Student: The target is a STAS domain-containing protein from Nocardiopsaceae: MKQPTQIVAKVDYIGRGAVVTVPQSIEPWHTRCLREQLLWLLNERIEHLVIDFTPTLSCSSEMREVLERVHTRTQARGIGLSLVLSAESPAAKALEQTGLPRLLRTYADRAEAEGRLQESAAPPESAGSAVPTPRGGGPVARAS

The starting nanobody is: EVQLVESGGGLVQAGGSLRLSCVASGITLGDNFLAWYRQPPGNERDWVATIFEDSTNYADSVKGRFTVSRDNAKNTLYLQMNSLEPEDTATYYCWDDEDDIWGQGTLVTVSS

Backbone model:
């Protein structure tokens, strides 16, 4: 397992997951370093990886290959993979042509992704991850 | 030179079985995370099964029908596929995670 040559993205651990924030601009050299950093992170015992493109204004064409490689490893290792990607962002245009946003859970903002990771850290069933919204139906909605 | 070579694909009737092999040369598969993927015609490559040391994991669509294993003495990864269905028709690839190396693929066609 090769450690990354340079750390280029901020990593925040939340629940049993990690959120990686891709910097504002990613040049091809930095894209290779990001690849190494992401793959190294996937050797840890995390259950979910979120890649956050919120600050990212541009990314190179090599980003598709990085995300494909990361996706392949996450599938094989049983790690969840999601993106934070606003539909209006410049990164979204670059990545839509890859098809990957259609294959992956994509969040419009980071707070949604973090909320999902916090839910996975709570104890199952009786945890604070209560039903997000009560159903407005009457008592007859208790079928199951 | 590093190579992964799949074999054992072919035409089989639904309900049948096939065993795929992936022989590595130039590297030792050993303790690496190893996986099988498949690419159905006109579709994306999908994960099928993973083996790492003694642990295995499977996609829901193949659980109970497929078994991944390896023989370190032969430097070979296997995929035993039972109860095959037409939806299993695909080109099957072995993959070595550590080295990021794919085989060339072997075609499996399941007829009804």
């Amino acid at each position: 397992m090769k450690q990354p040559t340079q750390i280029v993205a901020k990593v925040d651990y939340i629940g049993r997951g990690a959120v990686v924030t891709v910097p504002q601009s990613i040049e091809p050299w930095h894209t290779r370093c990001l690849r190494e950093q992401l793959l190294w992170l996937l050797n840890e015992r995390i259950e979910h990886l979120v890649i956050d493109f919120t600050p990212t204004l541009s990314c190179s064409s090599e980003m598709r290959e990085v995300l494909e490689r990361v996706h392949t490893r996450t599938q094989a290792r049983g790690i969840g993979l999601s993106l934070v990607l606003s539909a209006e962002s410049p990164a979204a245009k670059a990545l839509e042509q890859t098809g990957l946003p259609r294959l992956l859970r994509t969040y419009a903002d980071r707070a949604e992704a973090e909320g999902r990771l916090q839910e996975s850290a709570a104890p199952p069933e009786s945890a604070g991850s209560a039903v997000p919204t009560p159903r407005g139906g009457g008592p007859v909605a208790r079928a199951s | 030179e590093v190579q992964l070579v799949e074999s054992g694909g072919g035409l089989v009737q639904a309900g049948g079985s096939l065993r795929l092999s992936c022989v590595a040369s130039g590297i030792t598969l050993g303790d690496n995370f190893l996986a099988w993927y498949r690419q159905p015609p006109g579709n994306e490559r999908d994960w099928v099964a993973t083996i790492f040391e003694d642990s295995t994991n499977y996609a829901d669509s193949v659980k109970g029908r497929f078994t991944v294993s390896r023989d370190n003495a032969k430097n070979t990864l296997y995929l035993q596929m039972n109860s095959l269905e037409p939806e299993d028709t695909a080109t099957y690839y072995c993959w070595d995670d550590e080295d990021d190396i794919w085989g060339q693929g072997t075609l499996v066609t399941v007829s009804s």

Tutor: Everything said here about structures and binding comes from computational prediction, not measurement.

Student: Numbering sequentially along each chain, what does the binder replacement F33->P do?

Tutor: Computed binding goes down sharply. F33, in CDR1, rests against the target's helical R77, and with proline no reliable pose emerges. Proline has less reach and restricts the backbone, and either could be the cause.

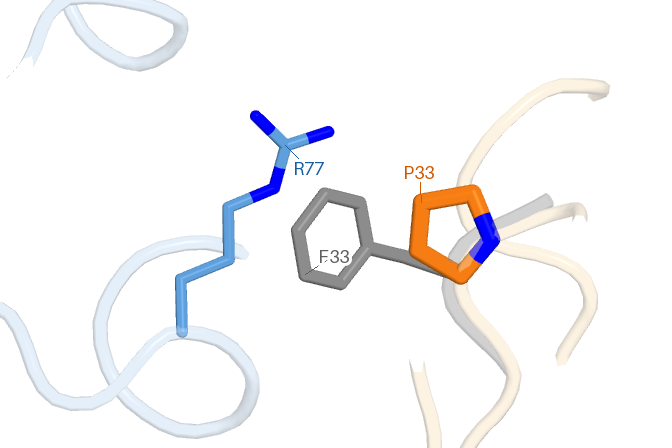
F33->P overlaid on the reference pose near R77, with the old side chain gray, the new one orange and target residues blue. Throughout, dashed lines are the polar contacts of just the one model drawn; the discussion ignores those that don't recur across predictions.

Student: How does D97->E fare?

Tutor: It is predicted to be strongly deleterious. D97, in CDR3, forms salt bridges with the target's R69, R73 and R77, and its backbone hydrogen-bonds to R69. Glutamate keeps the charge but yields no dependable pose, suggesting that its extra carbon misplaces the carboxylate.

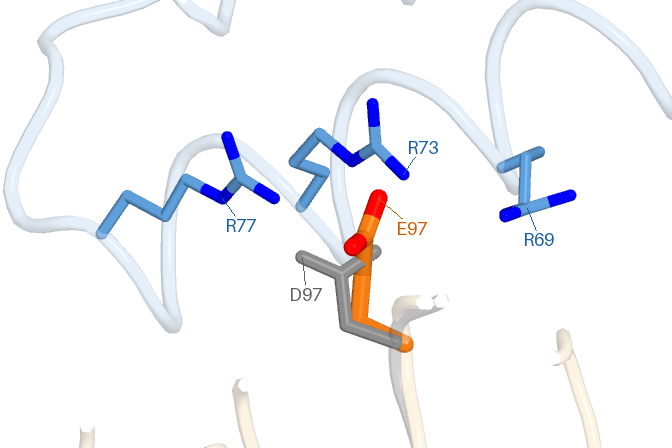
D97->E overlaid on the reference pose, with target R69, R73 and R77.

Student: What about W95->Y?

Tutor: Computed binding drops a long way. W95, in CDR3, lies against the target's helical T72, R73 and A76. With tyrosine the complex is uncertain, perhaps because the smaller ring cannot cover that patch.

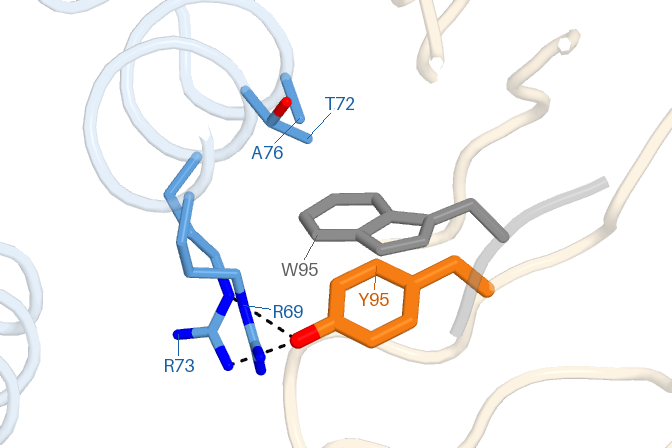
W95->Y with target R69, T72, R73 and A76.

Student: And D97->T/E98->D together?

Tutor: The pair is predicted to be highly deleterious, with no clear placement for the binder. Threonine cannot form D97's salt bridges, while E98, also in CDR3, only grazes the target's M1. The lost charge is the likelier cause, but neither replacement is isolated.

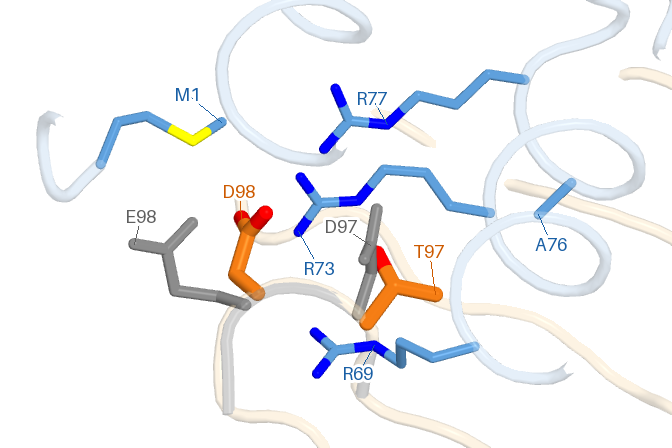
D97->T/E98->D overlaid on the reference pose, with target M1, R69, R73, A76 and R77.

Student: What happens with D97->E/D100->Y?

Tutor: Computed binding falls steeply, and the pose becomes unreliable. D100, in CDR3, forms salt bridges with the target's R35 and R69, which tyrosine cannot do. Since D97->E alone is enough for such a fall, the tyrosine's share is unknown.

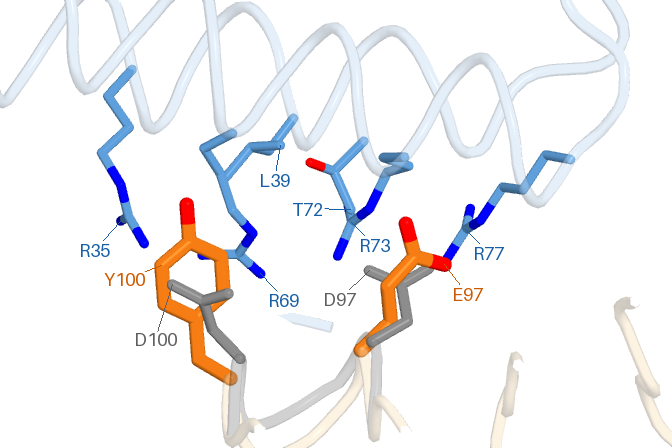
D97->E/D100->Y overlaid on the reference pose, with target residues including R35, R69, R73 and R77.

Student: What does D100->I do alone?

Tutor: It is predicted to be very deleterious and leaves no trustworthy pose. D100 both leans on the target's R69 and pairs with its charge. Isoleucine offers only a hydrophobic surface, apparently a poor substitute.

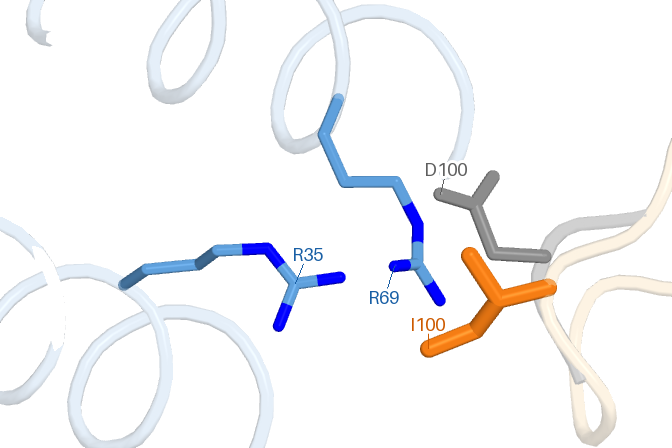
D100->I overlaid on the reference pose, with target R35 and R69.

Student: And D100->E?

Tutor: Here too computed binding goes far down. Glutamate could in principle pair with the target's R35 and R69, yet no settled complex appears. Aspartate's short length seems to matter as well as its charge.

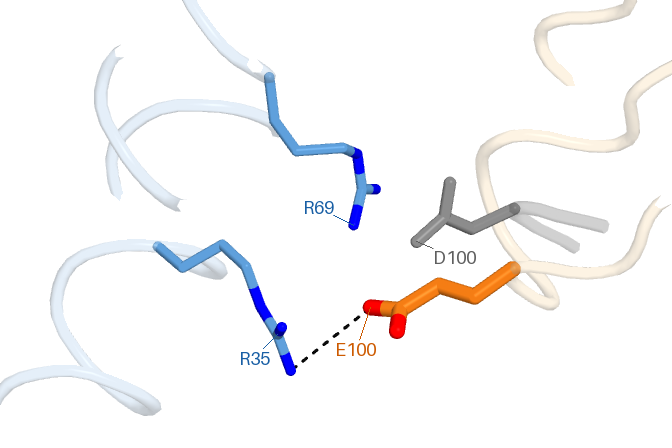
D100->E with target R35 and R69.

Student: How does N32->D turn out?

Tutor: Computed binding goes up substantially, and this candidate becomes the reference. Neither residue at this CDR1 position touches the target consistently. The pose shifts, and the binder's D100 even loses its salt bridge to the target's R35, so the contacts do not explain the gain. Extra negative charge may suit the arginine-rich surface from a distance.

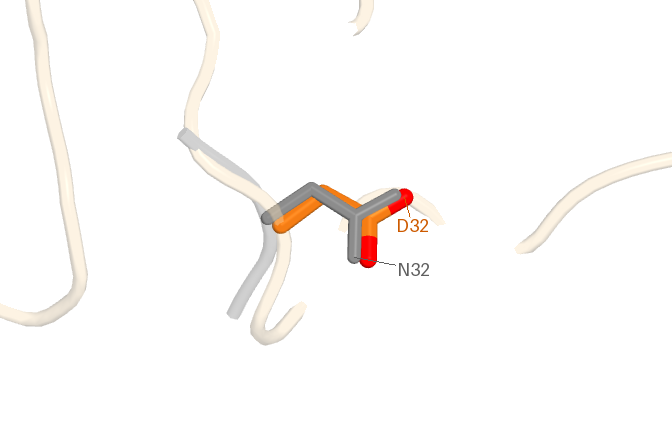
N32->D, with no target residue close enough to be drawn.

Student: With D32 in place, what does D97->E do?

Tutor: It is again predicted to be strongly deleterious. D97 still bridges to the target's R69, R73 and R77 in the reference, and glutamate gives no credible pose. The apparent need for a short side chain persists.

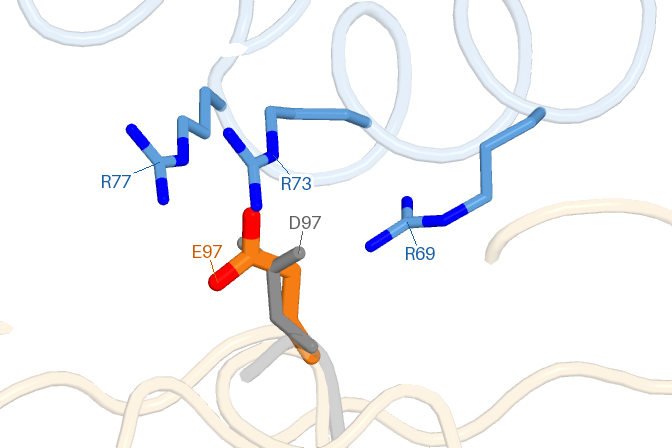
D97->E overlaid on the D32 reference pose, with target R69, R73 and R77.

Student: What comes of F33->L/D97->G?

Tutor: A large drop in computed binding, with the pose unresolved. Leucine replaces the ring lying on the target's R77, while glycine removes D97's carboxylate and loosens the loop. Losing the salt bridges could suffice, so this says little about leucine.

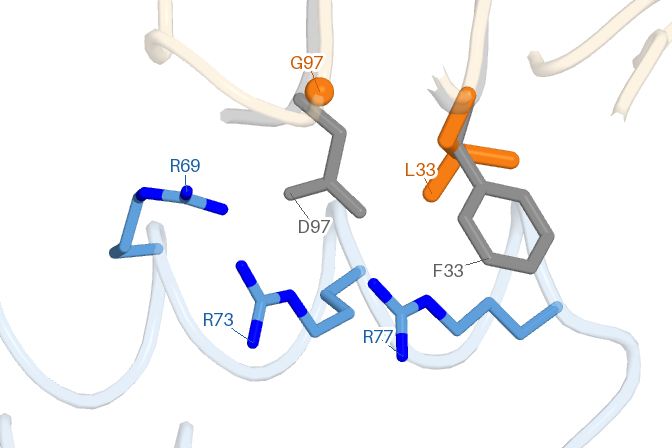
F33->L/D97->G overlaid on the reference pose, with target R69, R73 and R77.

Student: How about E98->Y?

Tutor: The replacement is predicted to be severely deleterious, and the binder finds no convincing position. E98's glancing contact with the target's M1 hardly accounts for that. Ring bulk beside the binder's D97, or the lost charge, might be responsible.

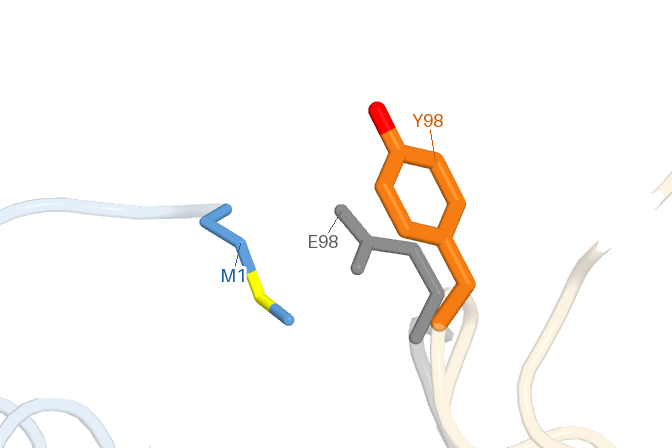
E98->Y overlaid on the reference pose, with target M1.

Student: What is the result of D32->N/D99->N?

Tutor: Computed binding goes down heavily. Neither position 32 nor position 99, in CDR3, has a stable target contact before or after, but the pose moves and the binder's W95 stops resting on the target's A76. Both replacements remove negative charge. Undoing the earlier gain at 32 could explain the fall, leaving the role of D99 open.

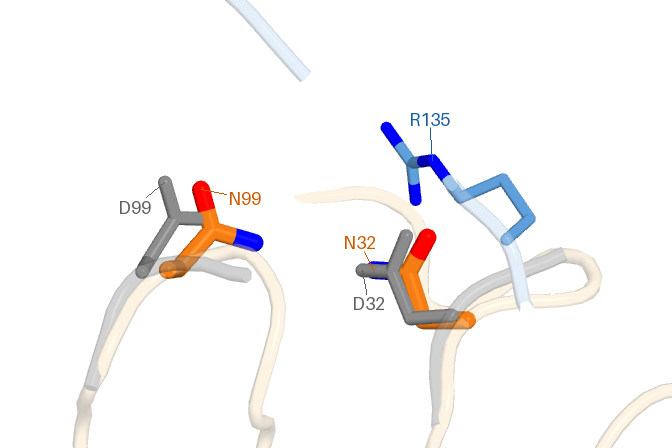
D32->N/D99->N, with the reference binder overlaid on the new pose and target R135 drawn.

Student: And F33->L/N57->R?

Tutor: This pair is predicted to be beneficial and becomes the reference, keeping D32. The pose shifts, and L33 lies against the target's R77 as phenylalanine did. In CDR2, N57 had no lasting contact, whereas R57 hydrogen-bonds to the backbone of the target's Q75 and A76. A long hydrogen-bond donor plausibly suits exposed carbonyls near a helix end, though neither replacement can be credited alone.

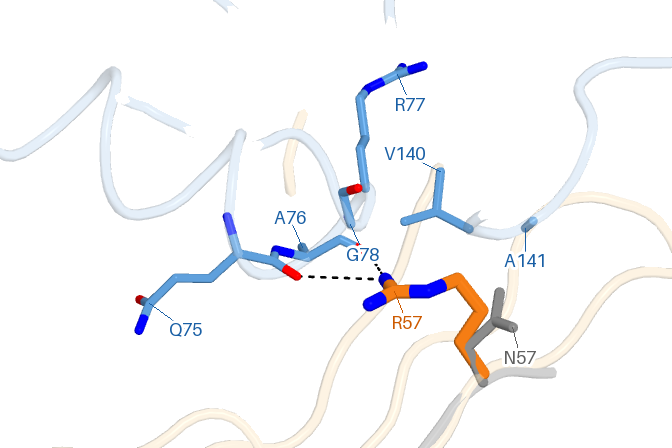
N57->R with target residues including Q75, A76, R77 and G78.

Student: What does D97->M do to that reference?

Tutor: Computed binding plunges, and no pose can be trusted. Methionine could lie along the target's R69, R73 and R77 but cannot balance their charge. Together with the glutamate candidates, this suggests that position 97 needs both a negative charge and a short reach.

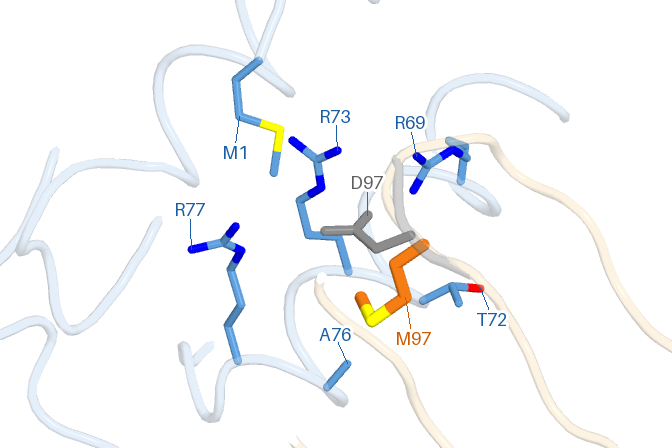
D97->M overlaid on the reference pose, with target residues including R69, R73 and R77.

Student: How does E98->Q compare?

Tutor: It is predicted to be about neutral, so the reference keeps E98. Glutamine brushes the target's M1 just as glutamate does. Charge here looks dispensable, at least in this reference, which makes shape the likelier problem with tyrosine.

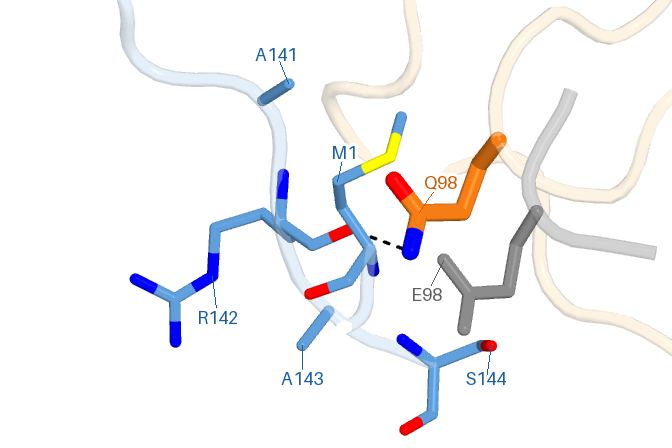
E98->Q with target M1, A141, R142, A143 and S144.

Student: What about A35->L/E98->I?

Tutor: Computed binding goes down greatly, without a reliable complex. The binder's A35, in CDR1, only just reaches the target's A76, and leucine may crowd that spot. Isoleucine puts a branched, hydrophobic side chain where E98 skims the target's M1. Either or both could be responsible.

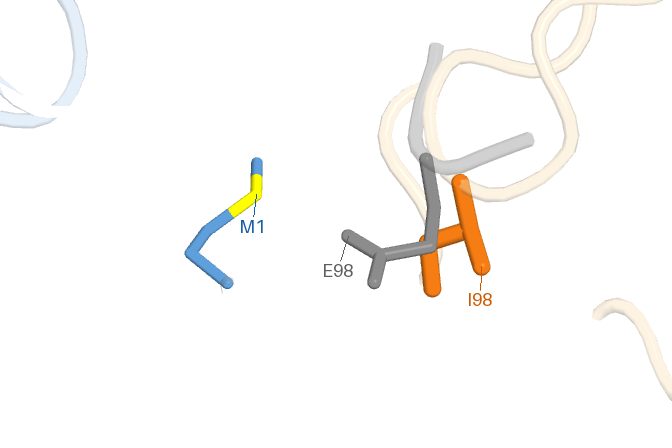
E98->I overlaid on the reference pose, with target M1.

Student: Which design comes out best overall?

Tutor: The one carrying N32->D/F33->L/N57->R. Its computed binding is far above that of the start, though confidence in the predicted interface is only moderate. Its sequence is: EVQLVESGGGLVQAGGSLRLSCVASGITLGDDLLAWYRQPPGNERDWVATIFEDSTRYADSVKGRFTVSRDNAKNTLYLQMNSLEPEDTATYYCWDDEDDIWGQGTLVTVSS

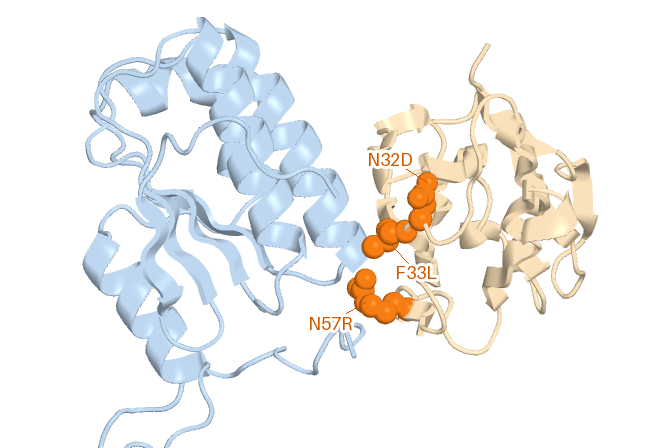
The final complex, with the target pale blue, the binder pale orange and side chains that differ from the start as orange spheres.

Student: What does this target want from a binder?

Tutor: The predictions favor a binder that matches the arginine-rich helix from target R69 to R77. That means short acidic side chains in CDR3, with D97 facing R69, R73 and R77, and D100 facing R69. It also means a broad aromatic ring, W95, across target T72, R73 and A76, and a hydrophobic side chain at binder position 33, leucine or phenylalanine, against R77.

The binder's framework adds packing, with Y37 and W102 on target T72, and W47 on Q75 and A76. Hydrogen bonds to the target's backbone come from Y37 at T72, T50 at A76, and R57 at Q75 and A76. Of these binder positions, only 57 is varied, so the others' importance is inferred from contacts. Away from direct contact, aspartate is favored over asparagine at binder position 32, while 98 accepts glutamate or glutamine.

In the binder, the predictions argue against lengthening or neutralizing D97 or D100, proline at 33, tyrosine at 95 or 98, and leucine at 35 combined with isoleucine at 98.